Nanobody variants against a bacterial HIT domain-containing protein

Target, a bacterial HIT domain-containing protein: MNNCMICERIEWIKAGKNPYFVRELNTGYVVIGDHQRIKGYTLFLCKEHATELHFLEPGFRMEFLREMSLVAEAVYNTFRPDKLNYELLGAGTGRHMHWHIFPRRTGDTPAGGPVWSLGAELFEEKYLPGKEELEDLKTQLNRELDKLLMQ

Starting nanobody, numbered sequentially along the chain: EVQLVESGGGVVQPGRSLRLSCAASGFIGFAGTMHWVRQAPGKGLEWIGNIGIVGRTNYNPSLKSLVTISRDDSTNTLYLQMNSLRAEDTAIYYCAREERHLLFEDTVTISWGKGTLVTVSS

Modelled complex:
């Protein structure tokens, strides 16, 4: 209907049919990235259909950023990267705000470049997790989220 | 690896009904939109319809009264029910999976089955 890929993925979550779904927070949904070329790749999907941070209500905006940083901390603790890359990108059907959180490790891309420098490699079928691997990723991440949400 | 295998084709008399199946594997659930497409001898591809992960269907208006698309999530099987078959429905029938990637770009991957032949003939 609205040709928004992020809204569609949220619709899958609400119907109990998104296999990548990890956790609902106040302002967004935590999901595992479809392809795990960078293992631990996680997204935080904004609940509001908005394309820019400054279009969000100020209180919601601040909570969205706070929750994004909490998700990032969970990703860091779970997957123990050398560095996180945080990316708020969008084009086409993916303009609805969603944070990409990439747990980066030395040597994971040619010349140390950004994840998207891998091009078509990112979508190779061998990087789609199997059912058991996906559930393991979700369980580990959710365990860290539990800790952080309880203080 | 994504695999789509159609079955249920064969020779059928005009006026009869036929149900085609598409067994899907190599991905988790029906994450993506599933399509039925056909190609009659000497013709191009004709889109029949699709079904999304939450069950919403869309149909080619010219075929809407004759076909029904459904799925069984427990078996990862997509179905095409065709009624009141005519000689012009003779075609190879394919299922296809449309997957949109979670990136900032509008990138779509389409996986195709091998097809199943339906011949409507007396």
């Amino acid at each position: 209907m609205n040709n928004c890929m992020i809204c569609e993925r949220i619709e899958w979550i609400k119907a109990g049919k998104n296999p990548y779904f990890v956790r609902e927070l106040n302002t967004g949904y935590v999901v595992i990235g479809d392809h795990q070329r960078i293992k631990g790749y996680t997204l935080f999907l904004c609940k509001e259909h908005a394309t820019e941070l400054h279009f969000l209500e100020p209180g919601f905006r601040m909570e969205f950023l706070r929750e994004m940083s909490l998700v990032a901390e969970a990703v860091y603790n779970t997957f123990r990267p050398d560095k996180l890359n945080y990316e708020l990108l969008g084009a086409g059907t993916g303009r609805h705000m969603h944070w990409h959180i990439f747990p980066r490790r030395t040597g994971d891309t040619p010349a140390g470049g950004p994840v998207w420098s891998l091009g078509a490699e990112l979508f190779e079928e061998k990087y789609l997790p199997g059912k058991e691997e996906l559930e393991d990723l979700k369980t580990q991440l959710n365990r860290e989220l539990d800790k952080l949400l309880m203080q | 690896e994504v695999q789509l295998v159609e079955s249920g084709g064969g020779v059928v008399q005009p006026g009869r009904s036929l149900r085609l199946s598409c067994a899907a594997s190599g991905f988790i659930g029906f994450a993506g939109t599933m399509h039925w497409v056909r190609q009659a001898p000497g013709k191009g591809l004709e889109w029949i319809g699709n079904i999304g992960i939450v069950g919403r269907t869309n149909y080619n208006p010219s075929l809407k009264s004759l076909v029904t698309i459904s799925r069984d999530d427990s078996t990862n099987t997509l179905y095409l029910q065709m009624n009141s078959l005519r000689a012009e429905d003779t075609a190879i029938y394919y299922c296809a999976r449309e997957e949109r990637h979670l990136l900032f770009e509008d990138t779509v991957t389409i996986s195709w089955g091998k097809g199943t032949l339906v011949t409507v003939s007396s």

All structures and binding effects here are computed predictions, not measurements.

Round 1. The binder's CDR3 takes two mutations, arginine 100 to tryptophan and aspartate 106 to tyrosine. Arg100 touches target Met5 and makes a backbone hydrogen bond to Arg9, while Asp106 hydrogen-bonds to target Thr93. The pair is predicted to hurt binding, so the start remains the parent sequence. Neither new side chain can be placed reliably. Bulky rings may suit these polar positions poorly, but their effects cannot be separated.

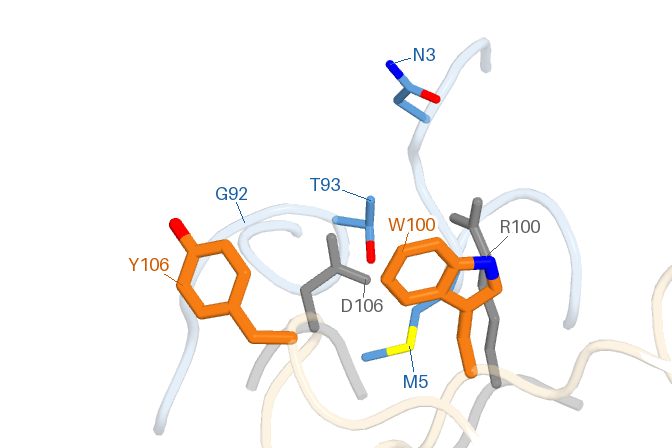
Arginine 100 to tryptophan and aspartate 106 to tyrosine, with old side chains gray, new ones orange, and target Met5, Gly92 and Thr93 blue. Dashes in these pictures mark polar contacts in a single prediction; only those that persist from model to model count as bonds in the text.

Round 2. Binder valine 54 goes to isoleucine and phenylalanine 104 to aspartate. Val54, in CDR2, rests on target Glu11, Trp12 and Ala15; Phe104, in CDR3, touches target Leu89 and pairs backbones with Ala91. Predicted engagement of the target wanes, and both mutations are dropped. The pose is uncertain, though putting a charge beside hydrophobic Leu89 is a plausible cost.

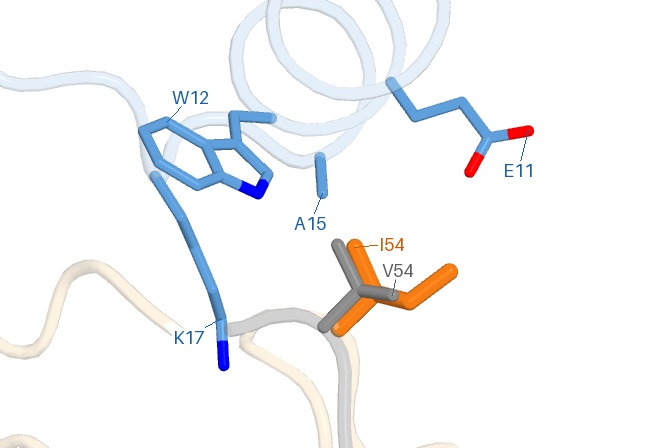
Valine 54 to isoleucine, with target Glu11, Trp12 and Ala15.

Round 3. In CDR3, glutamate 99 goes to phenylalanine and leucine 102 to glutamate. Glu99 has no stable target contact, while Leu102 lies against target Met5, Arg9 and Leu43. For this variant, predicted binding improves, and it becomes the parent sequence. Phe99 meets target Trp12. Glu102 hydrogen-bonds to target His35 but sits near the like charge of Asp34, and binder Leu103 moves onto target Met5, Ile6 and Arg9. Aromatic packing may contribute, although neither mutation is tested alone.

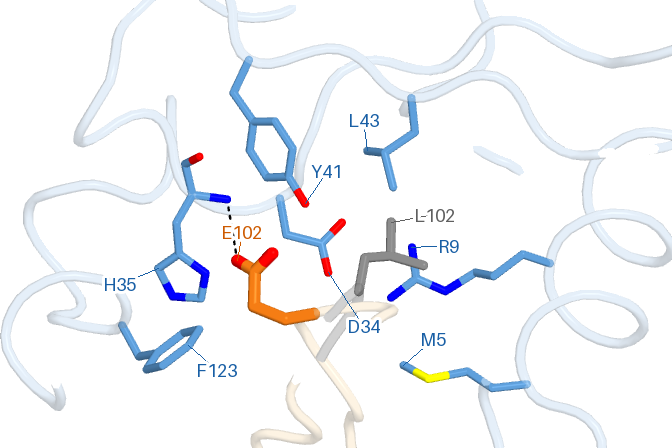
Leucine 102 to glutamate, with target Arg9, Asp34, His35 and Leu43.

Round 4. Glycine 32, a CDR1 residue that grazes target Trp12, goes to leucine. After this mutation, the binder is predicted to hold the target far more loosely than the parent sequence does, so glycine stays. No dependable pose emerges; there may be too little room for a large side chain.

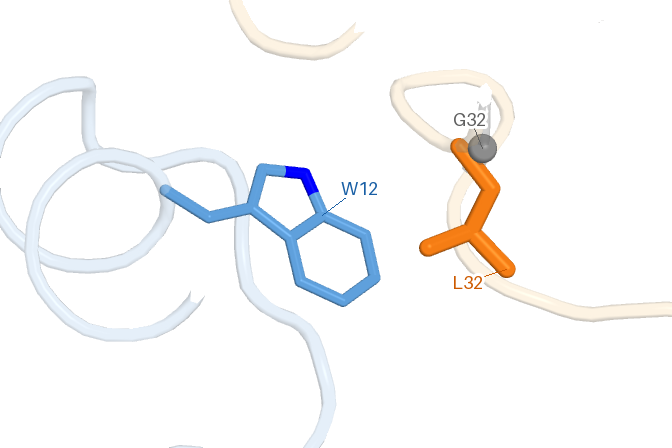
Glycine 32 to leucine, with target Trp12.

Round 5. Binder arginine 56 goes to leucine and phenylalanine 99 to isoleucine. Arg56, in CDR2, has no consistent target partner in the parent sequence, and Phe99 leans on target Trp12. Modeling suggests a large loss of affinity, and the pair is set aside. The new contacts are unresolved. Branched isoleucine may be a poor substitute for a flat ring against tryptophan, but losing the arginine could also matter.

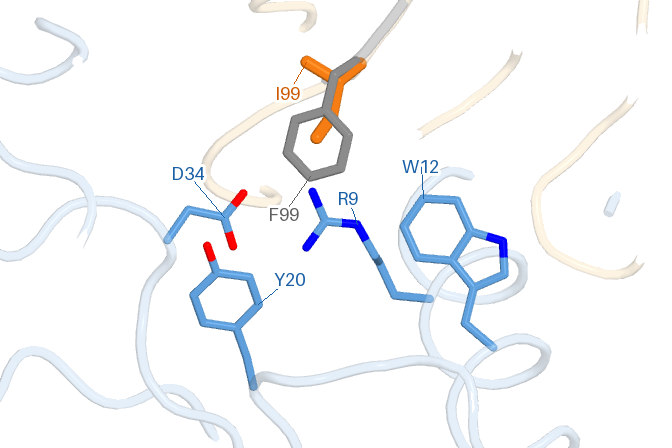
Phenylalanine 99 to isoleucine, with target Arg9, Trp12, Tyr20 and Asp34.

Round 6. The mutations are isoleucine 53 to aspartate in CDR2 and threonine 107 to tryptophan in CDR3. Ile53 contacts target Trp12 and Lys17, and Thr107 contacts target Phe123. Together they are predicted to hurt binding badly, and neither is kept. Without a trustworthy pose, lost hydrophobic packing at 53 and crowding at 107 both remain possible.

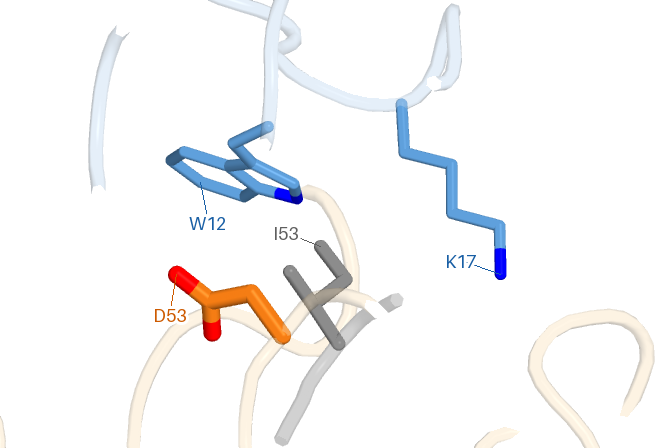
Isoleucine 53 to aspartate, with target Trp12 and Lys17.

Round 7. Binder isoleucine 53 goes to glutamate and glutamate 105 to tryptophan. Ile53 sits on target Trp12 and Lys17, whereas Glu105, in CDR3, only brushes target Trp116 and Phe123. Modelled engagement weakens, so the parent sequence stands. Glu53 keeps Trp12 and forms a salt bridge with target Arg9, while Trp105 makes little contact. The pose shifts and binder Phe99 leaves Trp12, a rearrangement that may outweigh the new charge pairing.

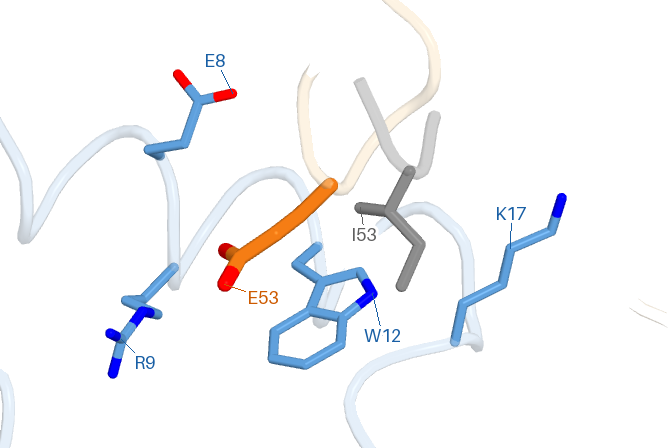
Isoleucine 53 to glutamate, with target Arg9, Trp12 and Lys17.

Round 8. Leucine 103 goes to glycine in CDR3. The leucine touches target Met5, Ile6, Arg9, Leu43, Leu45 and His98. For this variant, binding is expected to improve, and it becomes the parent sequence. Gly103 only skims target His98, His100 and Trp116, but binder Glu102 trades its hydrogen bonds to target His35 for a salt bridge with Arg9 and packing against Asp34 and Leu43. Removing bulk probably lets the neighboring residue settle into that site.

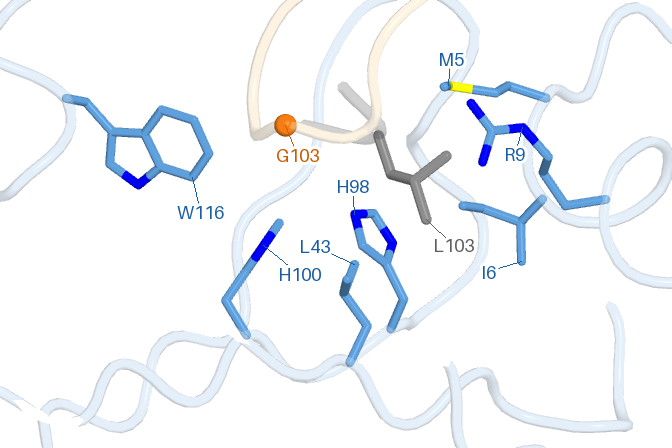
Leucine 103 to glycine, with target Met5, Arg9, Leu43 and His98.

Round 9. Binder glycine 32, in faint contact with target Trp12, goes to methionine. The binder's predicted hold is then far looser than that of the parent sequence, and the mutation is discarded. Met32 finds no lasting target contact, and binder Phe99 loses Trp12. Even a flexible side chain here seems to disturb the nearby aromatic packing.

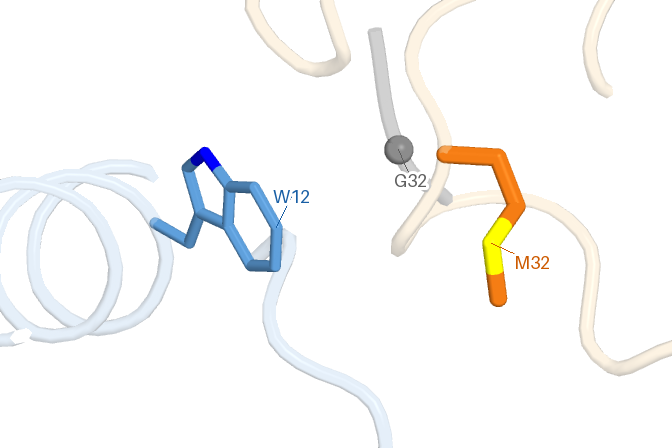
Glycine 32 to methionine, with target Trp12.

Round 10. Binder glutamate 102 goes back to leucine, and threonine 107 goes to valine. Glu102 touches target Met5 and Leu43 and pairs with Arg9, but lies near acidic Asp34; Thr107 touches target Phe123. Modeling suggests a gain in affinity, and both mutations enter the parent sequence. Leu102 keeps the packing against Met5, Arg9 and Leu43, Val107 stays on Phe123, and binder Phe99 adds target Arg9. Relief of charge repulsion may outweigh the lost salt bridge, though the more hydrophobic valine could also help.

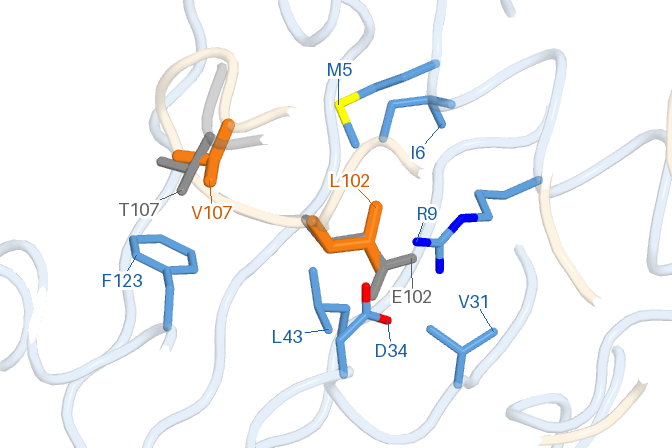
Glutamate 102 to leucine and threonine 107 to valine, with target Arg9, Asp34, Leu43 and Phe123.

Round 11. Consider binder glutamate 105 to phenylalanine, at a position that just reaches target Ala91. It makes little predicted difference to binding and is not carried forward. Phe105 contacts target Phe123, but binder Phe99 loses target Arg9 and binder His101 loses its hydrogen bond to target Asp34. The changes may cancel.

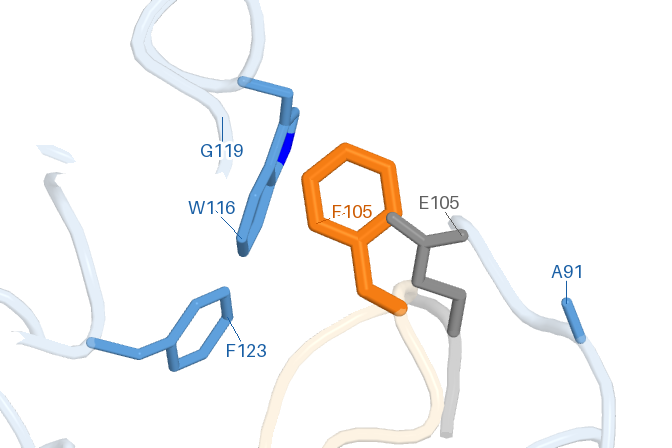
Glutamate 105 to phenylalanine, with target Ala91, Trp116 and Phe123.

Round 12. Histidine 101 goes to isoleucine in CDR3. The histidine hydrogen-bonds to target Asp34 and rests against His35 and Phe123. Computed engagement persists about unchanged, and the parent sequence is retained. Ile101 keeps the packing without the hydrogen bond, while binder Phe104 gains target Tyr41 and Phe123. The bond appears dispensable, or else the new packing compensates.

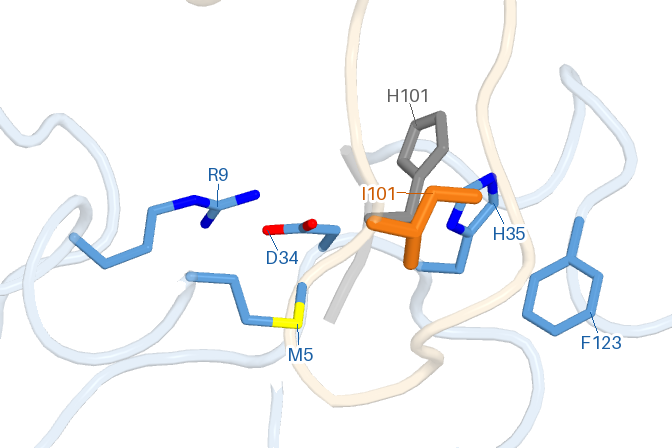
Histidine 101 to isoleucine, with target Asp34, His35 and Phe123.

Round 13. Binder alanine 31 goes to glutamine and phenylalanine 104 to tyrosine. Ala31, in CDR1, touches target Trp12, and Phe104 touches target Leu89 and Trp116. For this variant, predicted binding deteriorates, and neither mutation is adopted. Gln31 leaves Trp12 and hydrogen-bonds to target Tyr20, while Tyr104 keeps its partners and adds target Gly90 and Ala91. The cost may lie elsewhere, as binder His101 loses contacts with target Asp34 and His35.

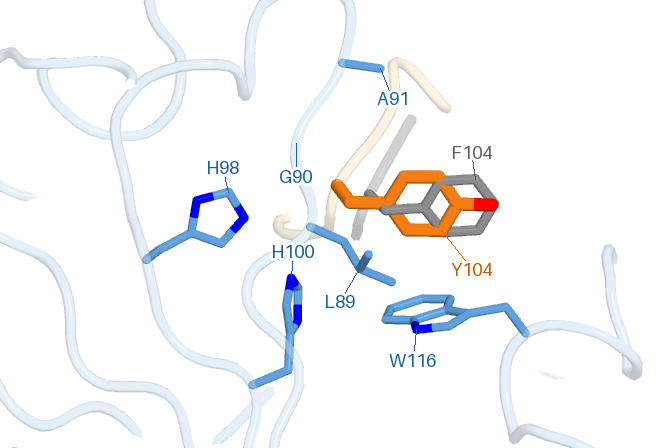
Phenylalanine 104 to tyrosine, with target Leu89, Gly90, Ala91 and Trp116.

Round 14. Binder glycine 32 and valine 107 both go to isoleucine. Gly32 lies at the edge of target Trp12, and Val107 against target Phe123. Afterward, the binder is expected to hold on more loosely than the parent sequence, which stays in place. Ile107 still meets Phe123, but Ile32 has no stable target partner. Rounds 4 and 9 make position 32 the likelier cause.

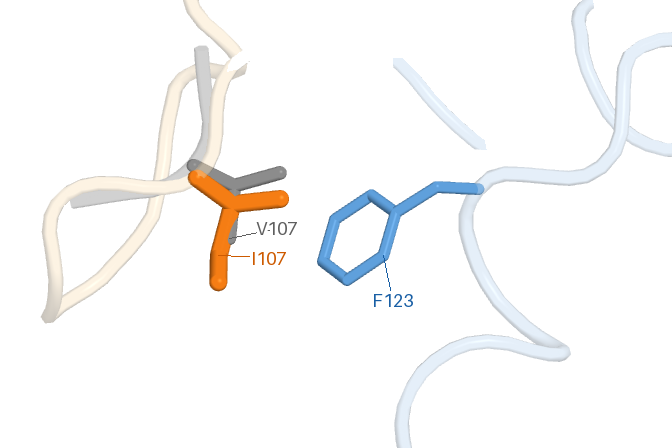
Valine 107 to isoleucine, with target Phe123.

Round 15. Binder glycine 103 goes to alanine and valine 107 to threonine. Gly103 lightly touches target Tyr41, His98, His100 and Trp116; Val107 rests on target Phe123. Modeling suggests that affinity is roughly retained, and the parent sequence is unchanged. Ala103 reaches Trp116 and Phe123, and Thr107 keeps Phe123. Both small changes seem tolerated, unless they offset each other.

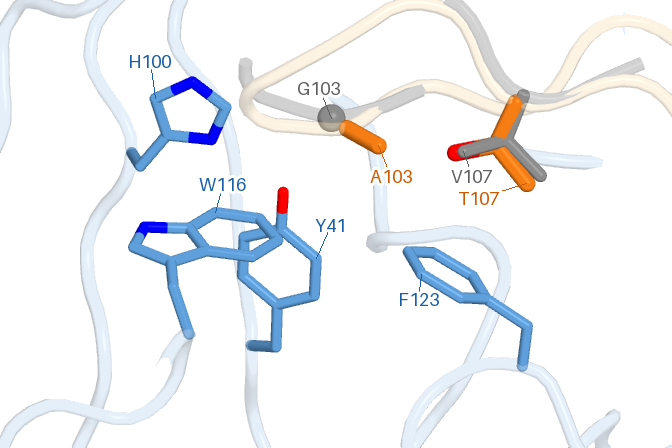
Glycine 103 to alanine and valine 107 to threonine, with target Trp116 and Phe123.

Round 16. Consider binder alanine 31 to serine, where the methyl group contacts target Trp12. It leaves predicted binding about the same, so alanine stays. Ser31 makes no persistent contact, while binder Ile28 gains target Lys131. The alanine's contact is probably modest or easily compensated.

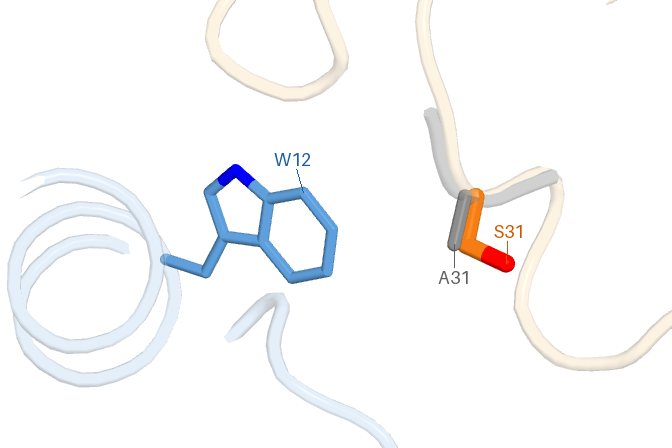
Alanine 31 to serine, with target Trp12.

Round 17. Binder glycine 103 goes to leucine and phenylalanine 104 to aspartate. Gly103 makes only glancing contacts, including target Tyr41 and Trp116, and Phe104 lies on target Leu89 and Trp116. Predicted engagement wanes, and the pair is dropped. Leu103 contacts target His35, Tyr41, Phe102, Trp116, Leu122 and Phe123, but Asp104 leaves Leu89 and Trp116 for Phe123. Given rounds 2 and 8, both the lost ring and the added bulk may contribute.

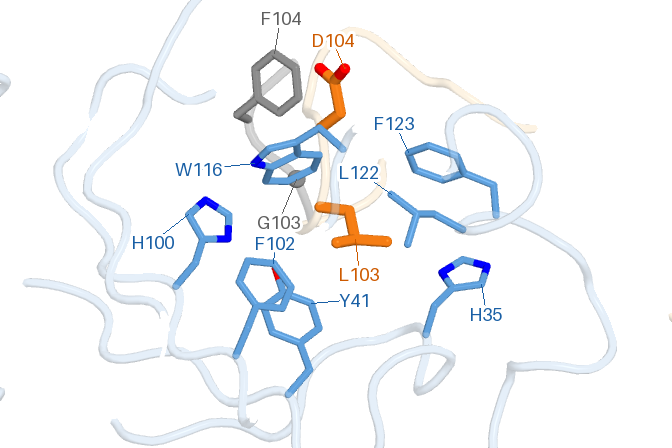
Glycine 103 to leucine and phenylalanine 104 to aspartate, with target Tyr41, Trp116 and Phe123.

The best design overall is the parent sequence from round 10: EVQLVESGGGVVQPGRSLRLSCAASGFIGFAGTMHWVRQAPGKGLEWIGNIGIVGRTNYNPSLKSLVTISRDDSTNTLYLQMNSLRAEDTAIYYCAREFRHLGFEDVVTISWGKGTLVTVSS

It differs from the start by glutamate 99 to phenylalanine, leucine 103 to glycine and threonine 107 to valine. Its predicted binding is far better than the start's, and its interface is modelled with moderate confidence.

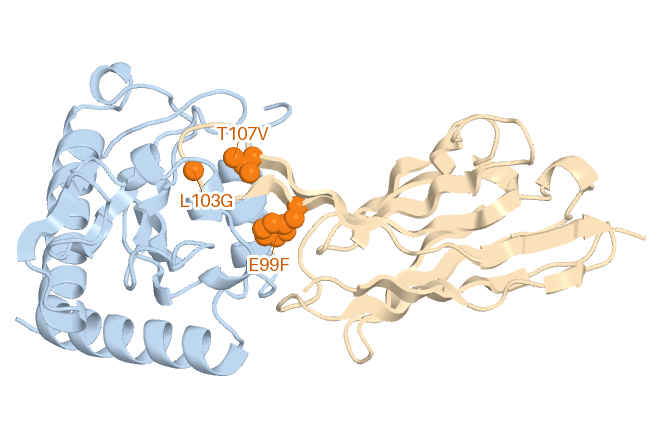
The final complex, with the target pale blue, the binder pale orange and side chains that differ from the start as orange spheres.

Against this target, the predictions favor hydrophobic cover for the helix bearing Trp12, supplied by binder Ile53, Val54 and an aromatic residue at 99. In CDR3, the best design places leucine 102 against target Met5, Arg9 and Leu43, and phenylalanine 104 against target Leu89 and Trp116. Between them, a very small residue at 103 is favored. Valine or threonine at 107 suits target Phe123. Binder Arg56, Asp73 and Asp106 add polar links to target Glu11, Lys17 and Thr93, respectively, though their individual value is untested. Binder positions 31, 101 and 105 tolerate serine, isoleucine and phenylalanine, respectively, without gain.

The predictions argue most clearly against replacing binder Gly32 with a large side chain. They also disfavor leucine at 103 and, on evidence from paired mutations only, acidic residues at 53 or 104 and large aromatics at 100, 106 or 107. Added contacts alone do not ensure better predicted binding, since a side chain may gain them at its neighbors' expense.